Student: The target is the glycine cleavage system H protein from Schistosomatidae: MYVLLGRPTSLISKTILLSRTFSTSCKLTSNVYYTQKHEWIKVNGDVGTVGISKYAEQNLGDIVYVELPAVGDKVNVNDQCAVVESVKAVSEVYSPVSGTIIEVNSDVEKSTKIINQSPSDEGWLFKLRLSDLSQVKNLLSEENYDKFLTSES

The starting design is a 73-residue minibinder: PHIRNVELLSRLLVRFIDEEGETRDGYLYAFRREDGTVYWILLGEDGSGPRKFPESEVEAVLRRLGMVVIEQQ

How does it sit?

Tutor: Its first strand and adjoining loops pair backbone to backbone with the target's K88, V90 and E92. Binder Y29, F31, I41 and L43 cover a hydrophobic patch around target V64 and V87, while binder loop 45–50 meets target residues 110–113. All structures here are computed, as is every verdict on whether binding rises, falls or holds.

Student: Binder P1 rests against target K37, H38, S91 and V93, while R33 has no steady contact. Does P1Q+R33Y improve recognition?

Tutor: Yes, predicted recognition improves, and this mutant becomes the parent. Q1 keeps only target K37, but Y33 lies against target V90 and hydrogen-bonds to E85. Binder Y39 loses its own bond to E85, and K52 its salt bridge to target E67. Tyrosine's ring and hydroxyl plausibly suit this mixed surface, though neither edit is isolated.

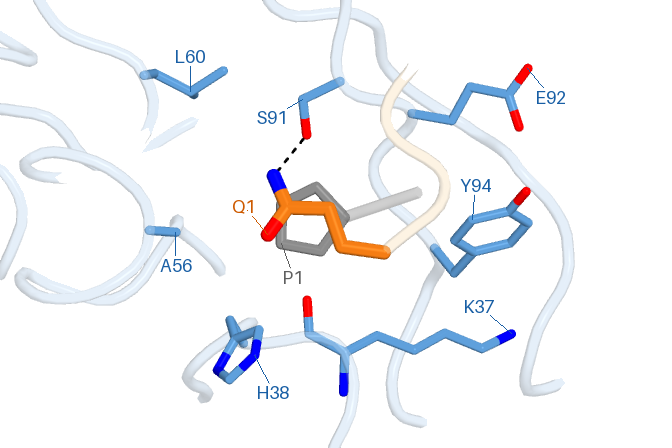
P1Q, with the old side chain gray, the new one orange and target residues blue, including K37, H38 and S91. Dashes in these pictures mark polar contacts in a single prediction; some don't hold up in repeat predictions, and the text doesn't count them.

Student: Binder I41 touches target V64, and K52 lies against target Y65 and salt-bridges E85. What is the net effect of I41L+K52D?

Tutor: A large predicted loss, with no reliable placement of the binder. Aspartate near the target's acidic E85 and E67 may be repelled, but the leucine could also contribute.

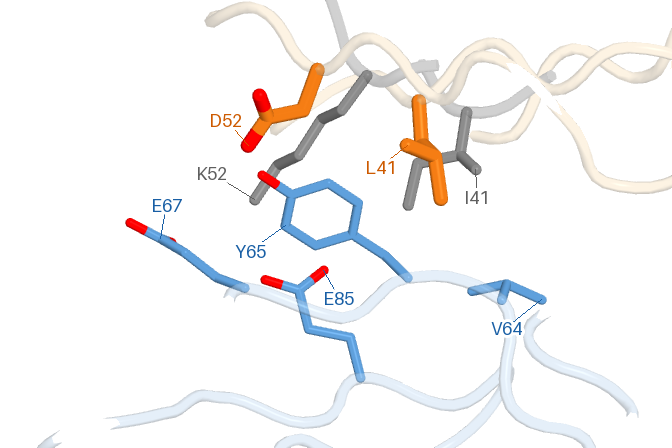
I41L+K52D, with target V64, Y65, E67 and E85.

Student: Binder R4 pairs with target V90's backbone and salt-bridges E92. Gain, loss or no change from R4H?

Tutor: A predicted gain, so the parent now carries P1Q+R4H+R33Y. H4 keeps the backbone pairing, and both hydrogen-bonds to and rests against target E92. A compact polar ring may fit here better than a long, flexible charge.

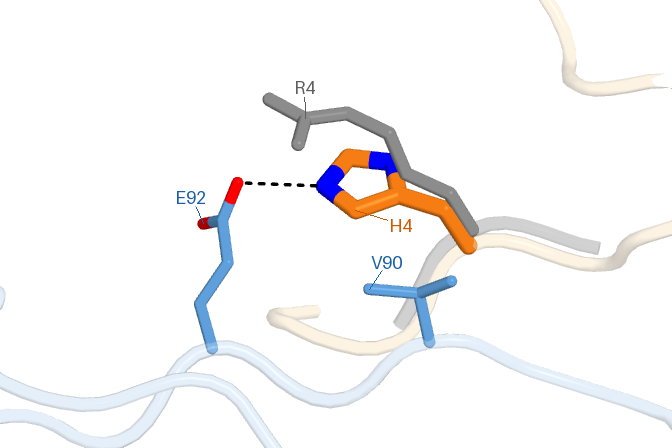
R4H, with target V90 and E92.

Student: Binder N5 only grazes target K88 and A89. Is binding up, down or flat after N5Q?

Tutor: Flat, as modelled, so the parent stays. Q5 is just as peripheral, its extra length apparently finding nothing to hold.

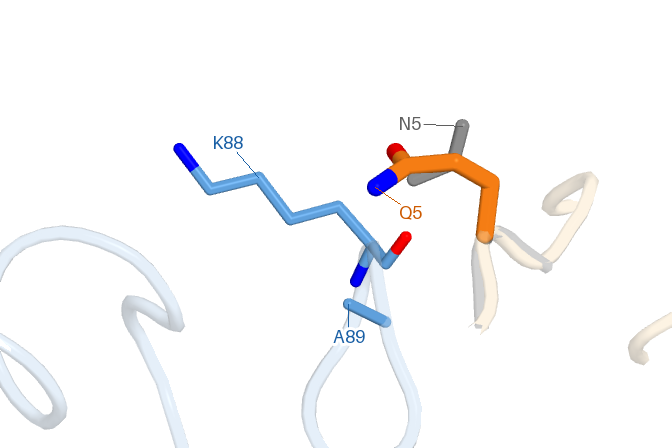
N5Q, with target K88 and A89.

Student: Binder S48 brushes target K110 and S111. Does S48T improve recognition?

Tutor: No, predicted recognition is essentially unaffected. T48 settles against target S111, but that small contact seems to add little, and the edit is not kept.

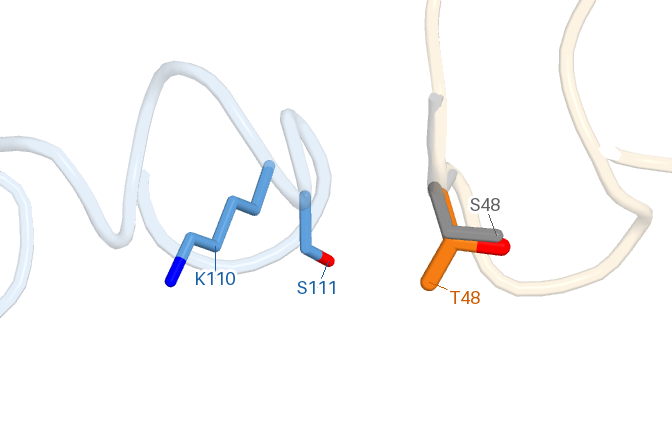
S48T, with target K110 and S111.

Student: Binder Y29 and F31 both cover target V64 and V87. What is the net effect of Y29R+F31L?

Tutor: A large loss in computed binding. R29 still reaches both valines, but L31 only skims target S86 and V87. Binder D46 loses its bond to target S111, and K52 its packing against E85. Two aromatic rings probably cover this greasy patch better than a charged chain and a smaller leucine.

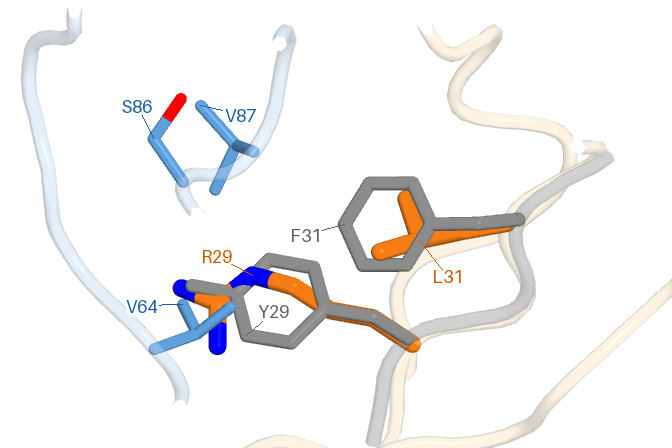
Y29R+F31L, with target V64, S86 and V87.

Student: Binder R11 has no lasting contact, and G49 bonds backbone to backbone with target K110. Gain, loss or no change from R11K+G49N?

Tutor: No change is predicted, and the parent stands. K11 stays out of the interface, and N49 keeps the bond, which requires no particular side chain.

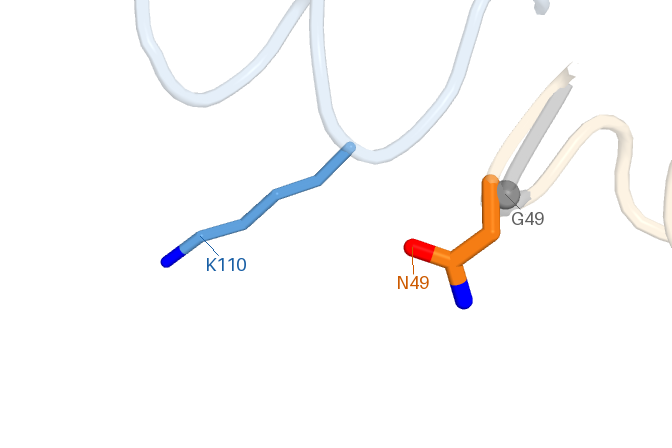
G49N, with target K110.

Student: Binder L43 sits against target V64. Up, down or flat after L43T?

Tutor: Down, in the prediction. T43 still touches that valine, but binder P50 loses contact with target T112. The shorter, more polar threonine may fill the space poorly and give the neighbouring loop less support.

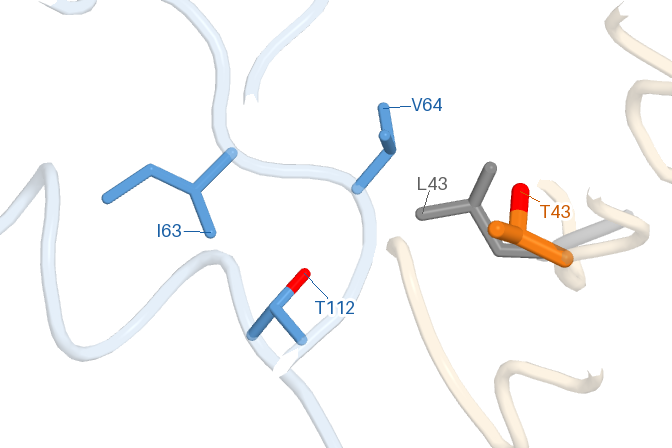
L43T, with target I63, V64 and T112.

Student: Back in the parent, Y29 touches target V64 and V87, and L43 touches V64. Does Y29F+L43F improve recognition?

Tutor: No, predicted recognition worsens sharply. F29 keeps only V87, while F43 stays on V64. Binder H2 gains a bond to target K37's backbone, but P50 again leaves target T112. That contact goes with both replacements of L43, suggesting leucine's shape matters, though the missing tyrosine hydroxyl may count too.

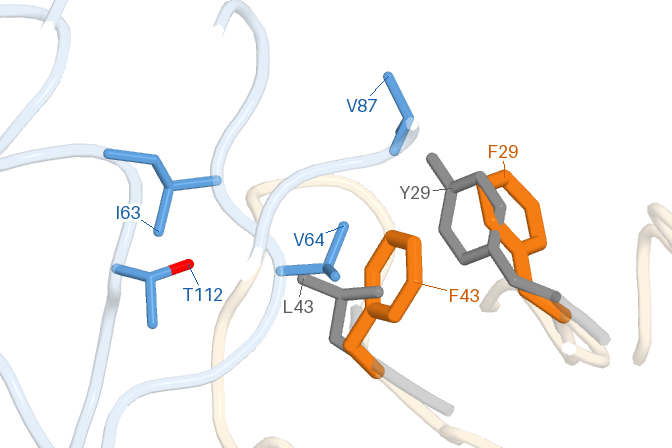
Y29F+L43F, with target I63, V64, V87 and T112.

Student: Binder G47 hydrogen-bonds through its backbone to target T112, and Y29 covers the target's valines. What is the net effect of Y29V+G47S?

Tutor: A large predicted loss. V29 has no steady contact, and S47 merely brushes target K110. Binder I41 leaves target V64, while D46 and G49 lose their bonds to target S111 and K110. Valine may be too short, or the loop may need glycine's backbone freedom; this pair cannot tell us which.

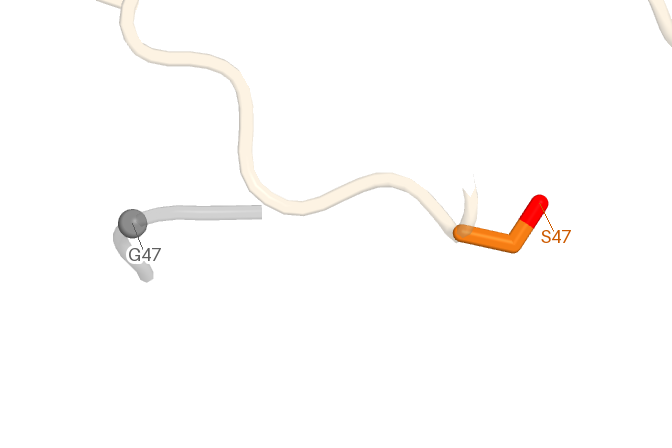
G47S, with the old binder laid onto the new pose and no target residue near enough to draw.

Student: Binder P50 nestles against target Y65 and T112. Gain, loss or no change from P50V?

Tutor: A large loss is computed. V50 retains only Y65, binder G49 loses its bond to target K110, and K52 its packing against target E85. Proline's ring probably holds the loop in a shape that serves its neighbours too.

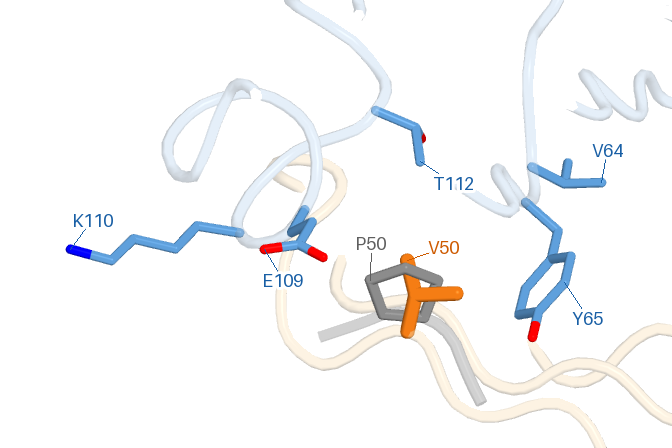
P50V, with target V64, Y65, E109, K110 and T112.

Student: Binder H2 touches target K37 and Y94 and pairs with E92's backbone, while I41 touches target V64. Up, down or flat after H2D+I41F?

Tutor: Far down in predicted binding, despite new contacts. D2 salt-bridges target K37 and hydrogen-bonds to Y94, F41 spreads onto target Y65 and E85, and Q1 picks up target E39, S91 and E92. However, D2 brings a negative charge close to E92, and binder K52 loses its packing against E85. Repulsion or crowding by phenylalanine could outweigh the additions.

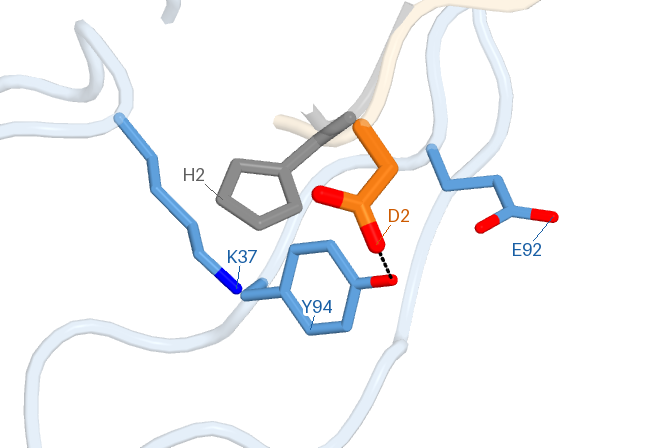
H2D, with target K37, E92 and Y94.

Student: Binder V6 pairs with target K88's backbone and leans on K88 and A89, while R51 grazes target Y65. Does V6S+R51K improve recognition?

Tutor: No, modelled recognition is much worse. S6 loses the pairing and makes only glancing contacts, whereas K51 grazes Y65 as before. Valine favors extended backbones and offers hydrophobic surface, making its removal the likelier cause, though it is not isolated.

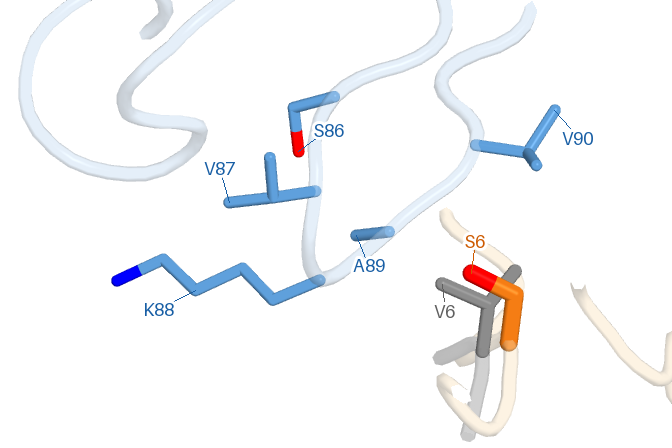
V6S, with target S86 through V90.

Student: The parent's V6 holds target K88 and A89, and its K52 meets target Y65 and E85. What is the net effect of V6Y+K52Y?

Tutor: A large predicted loss, with no trustworthy bound arrangement from which to read contacts. Y6 may be too bulky, and Y52, like the earlier aspartate, lacks a positive charge for target E85.

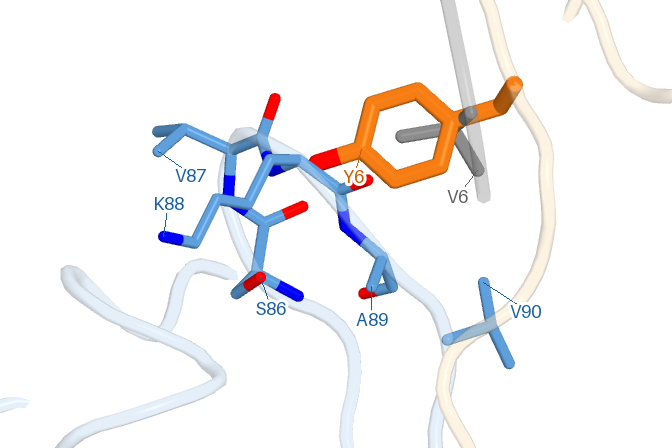
V6Y laid onto the earlier design's pose, with target S86 through V90.

Student: Binder G49 has that backbone bond to target K110. Gain, loss or no change from G49N alone?

Tutor: No predicted change, so it is not carried forward. The bond survives again, suggesting that glycine is not essential here.

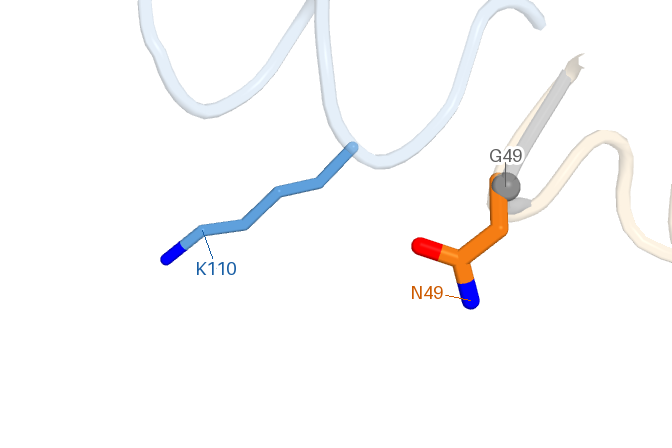
G49N, with target K110.

Student: Binder E19 lies in a loop without steady target contact. Up, down or flat after E19D?

Tutor: Predicted binding is flat. D19 keeps the charge and likewise stays clear of the target, so little effect is expected.

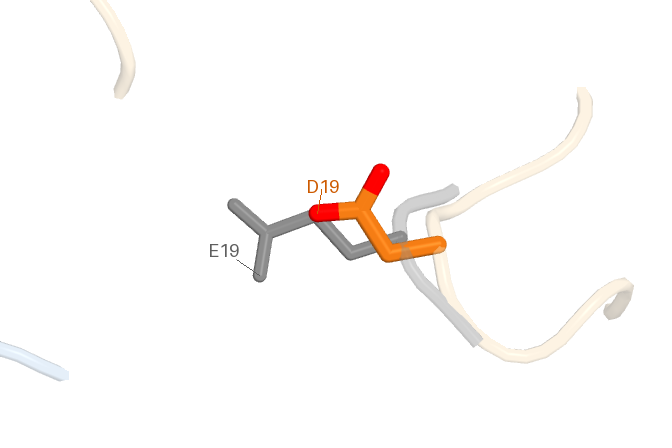
E19D, with no target residue near enough to draw.

Student: Which design is best overall?

Tutor: The one carrying P1Q+R4H+R33Y, which is predicted to bind better than the start and has a confidently modelled interface: QHIHNVELLSRLLVRFIDEEGETRDGYLYAFRYEDGTVYWILLGEDGSGPRKFPESEVEAVLRRLGMVVIEQQ

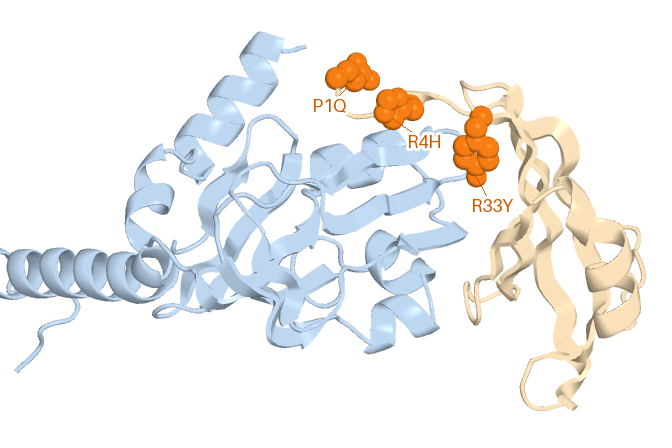
The whole final complex, with the target pale blue, the binder pale orange and side chains that differ from the start as orange spheres.

Student: So what does this target want from a binder?

Tutor: The predictions favor backbone pairing with target K88, V90 and E92, with valine at binder position 6 and histidine at 4. Over target V64 and V87, they favor aromatic Y29 and F31 beside aliphatic I41 and L43. Target E85 suits a hydrogen-bonding Y33 and a positive K52. Against target residues 110–112, they favor a loop that keeps G47 and P50. Among these preferences, only H4, L43 and P50 rest on single edits; the others come from paired changes.

Binder positions 5, 11, 19, 48 and 49 tolerate the modest substitutions tried. The predictions argue against placing acidic side chains near target E85 or E92, resizing the residues over the valine patch, and removing the loop's proline. Extra contacts alone do not guarantee better predicted binding.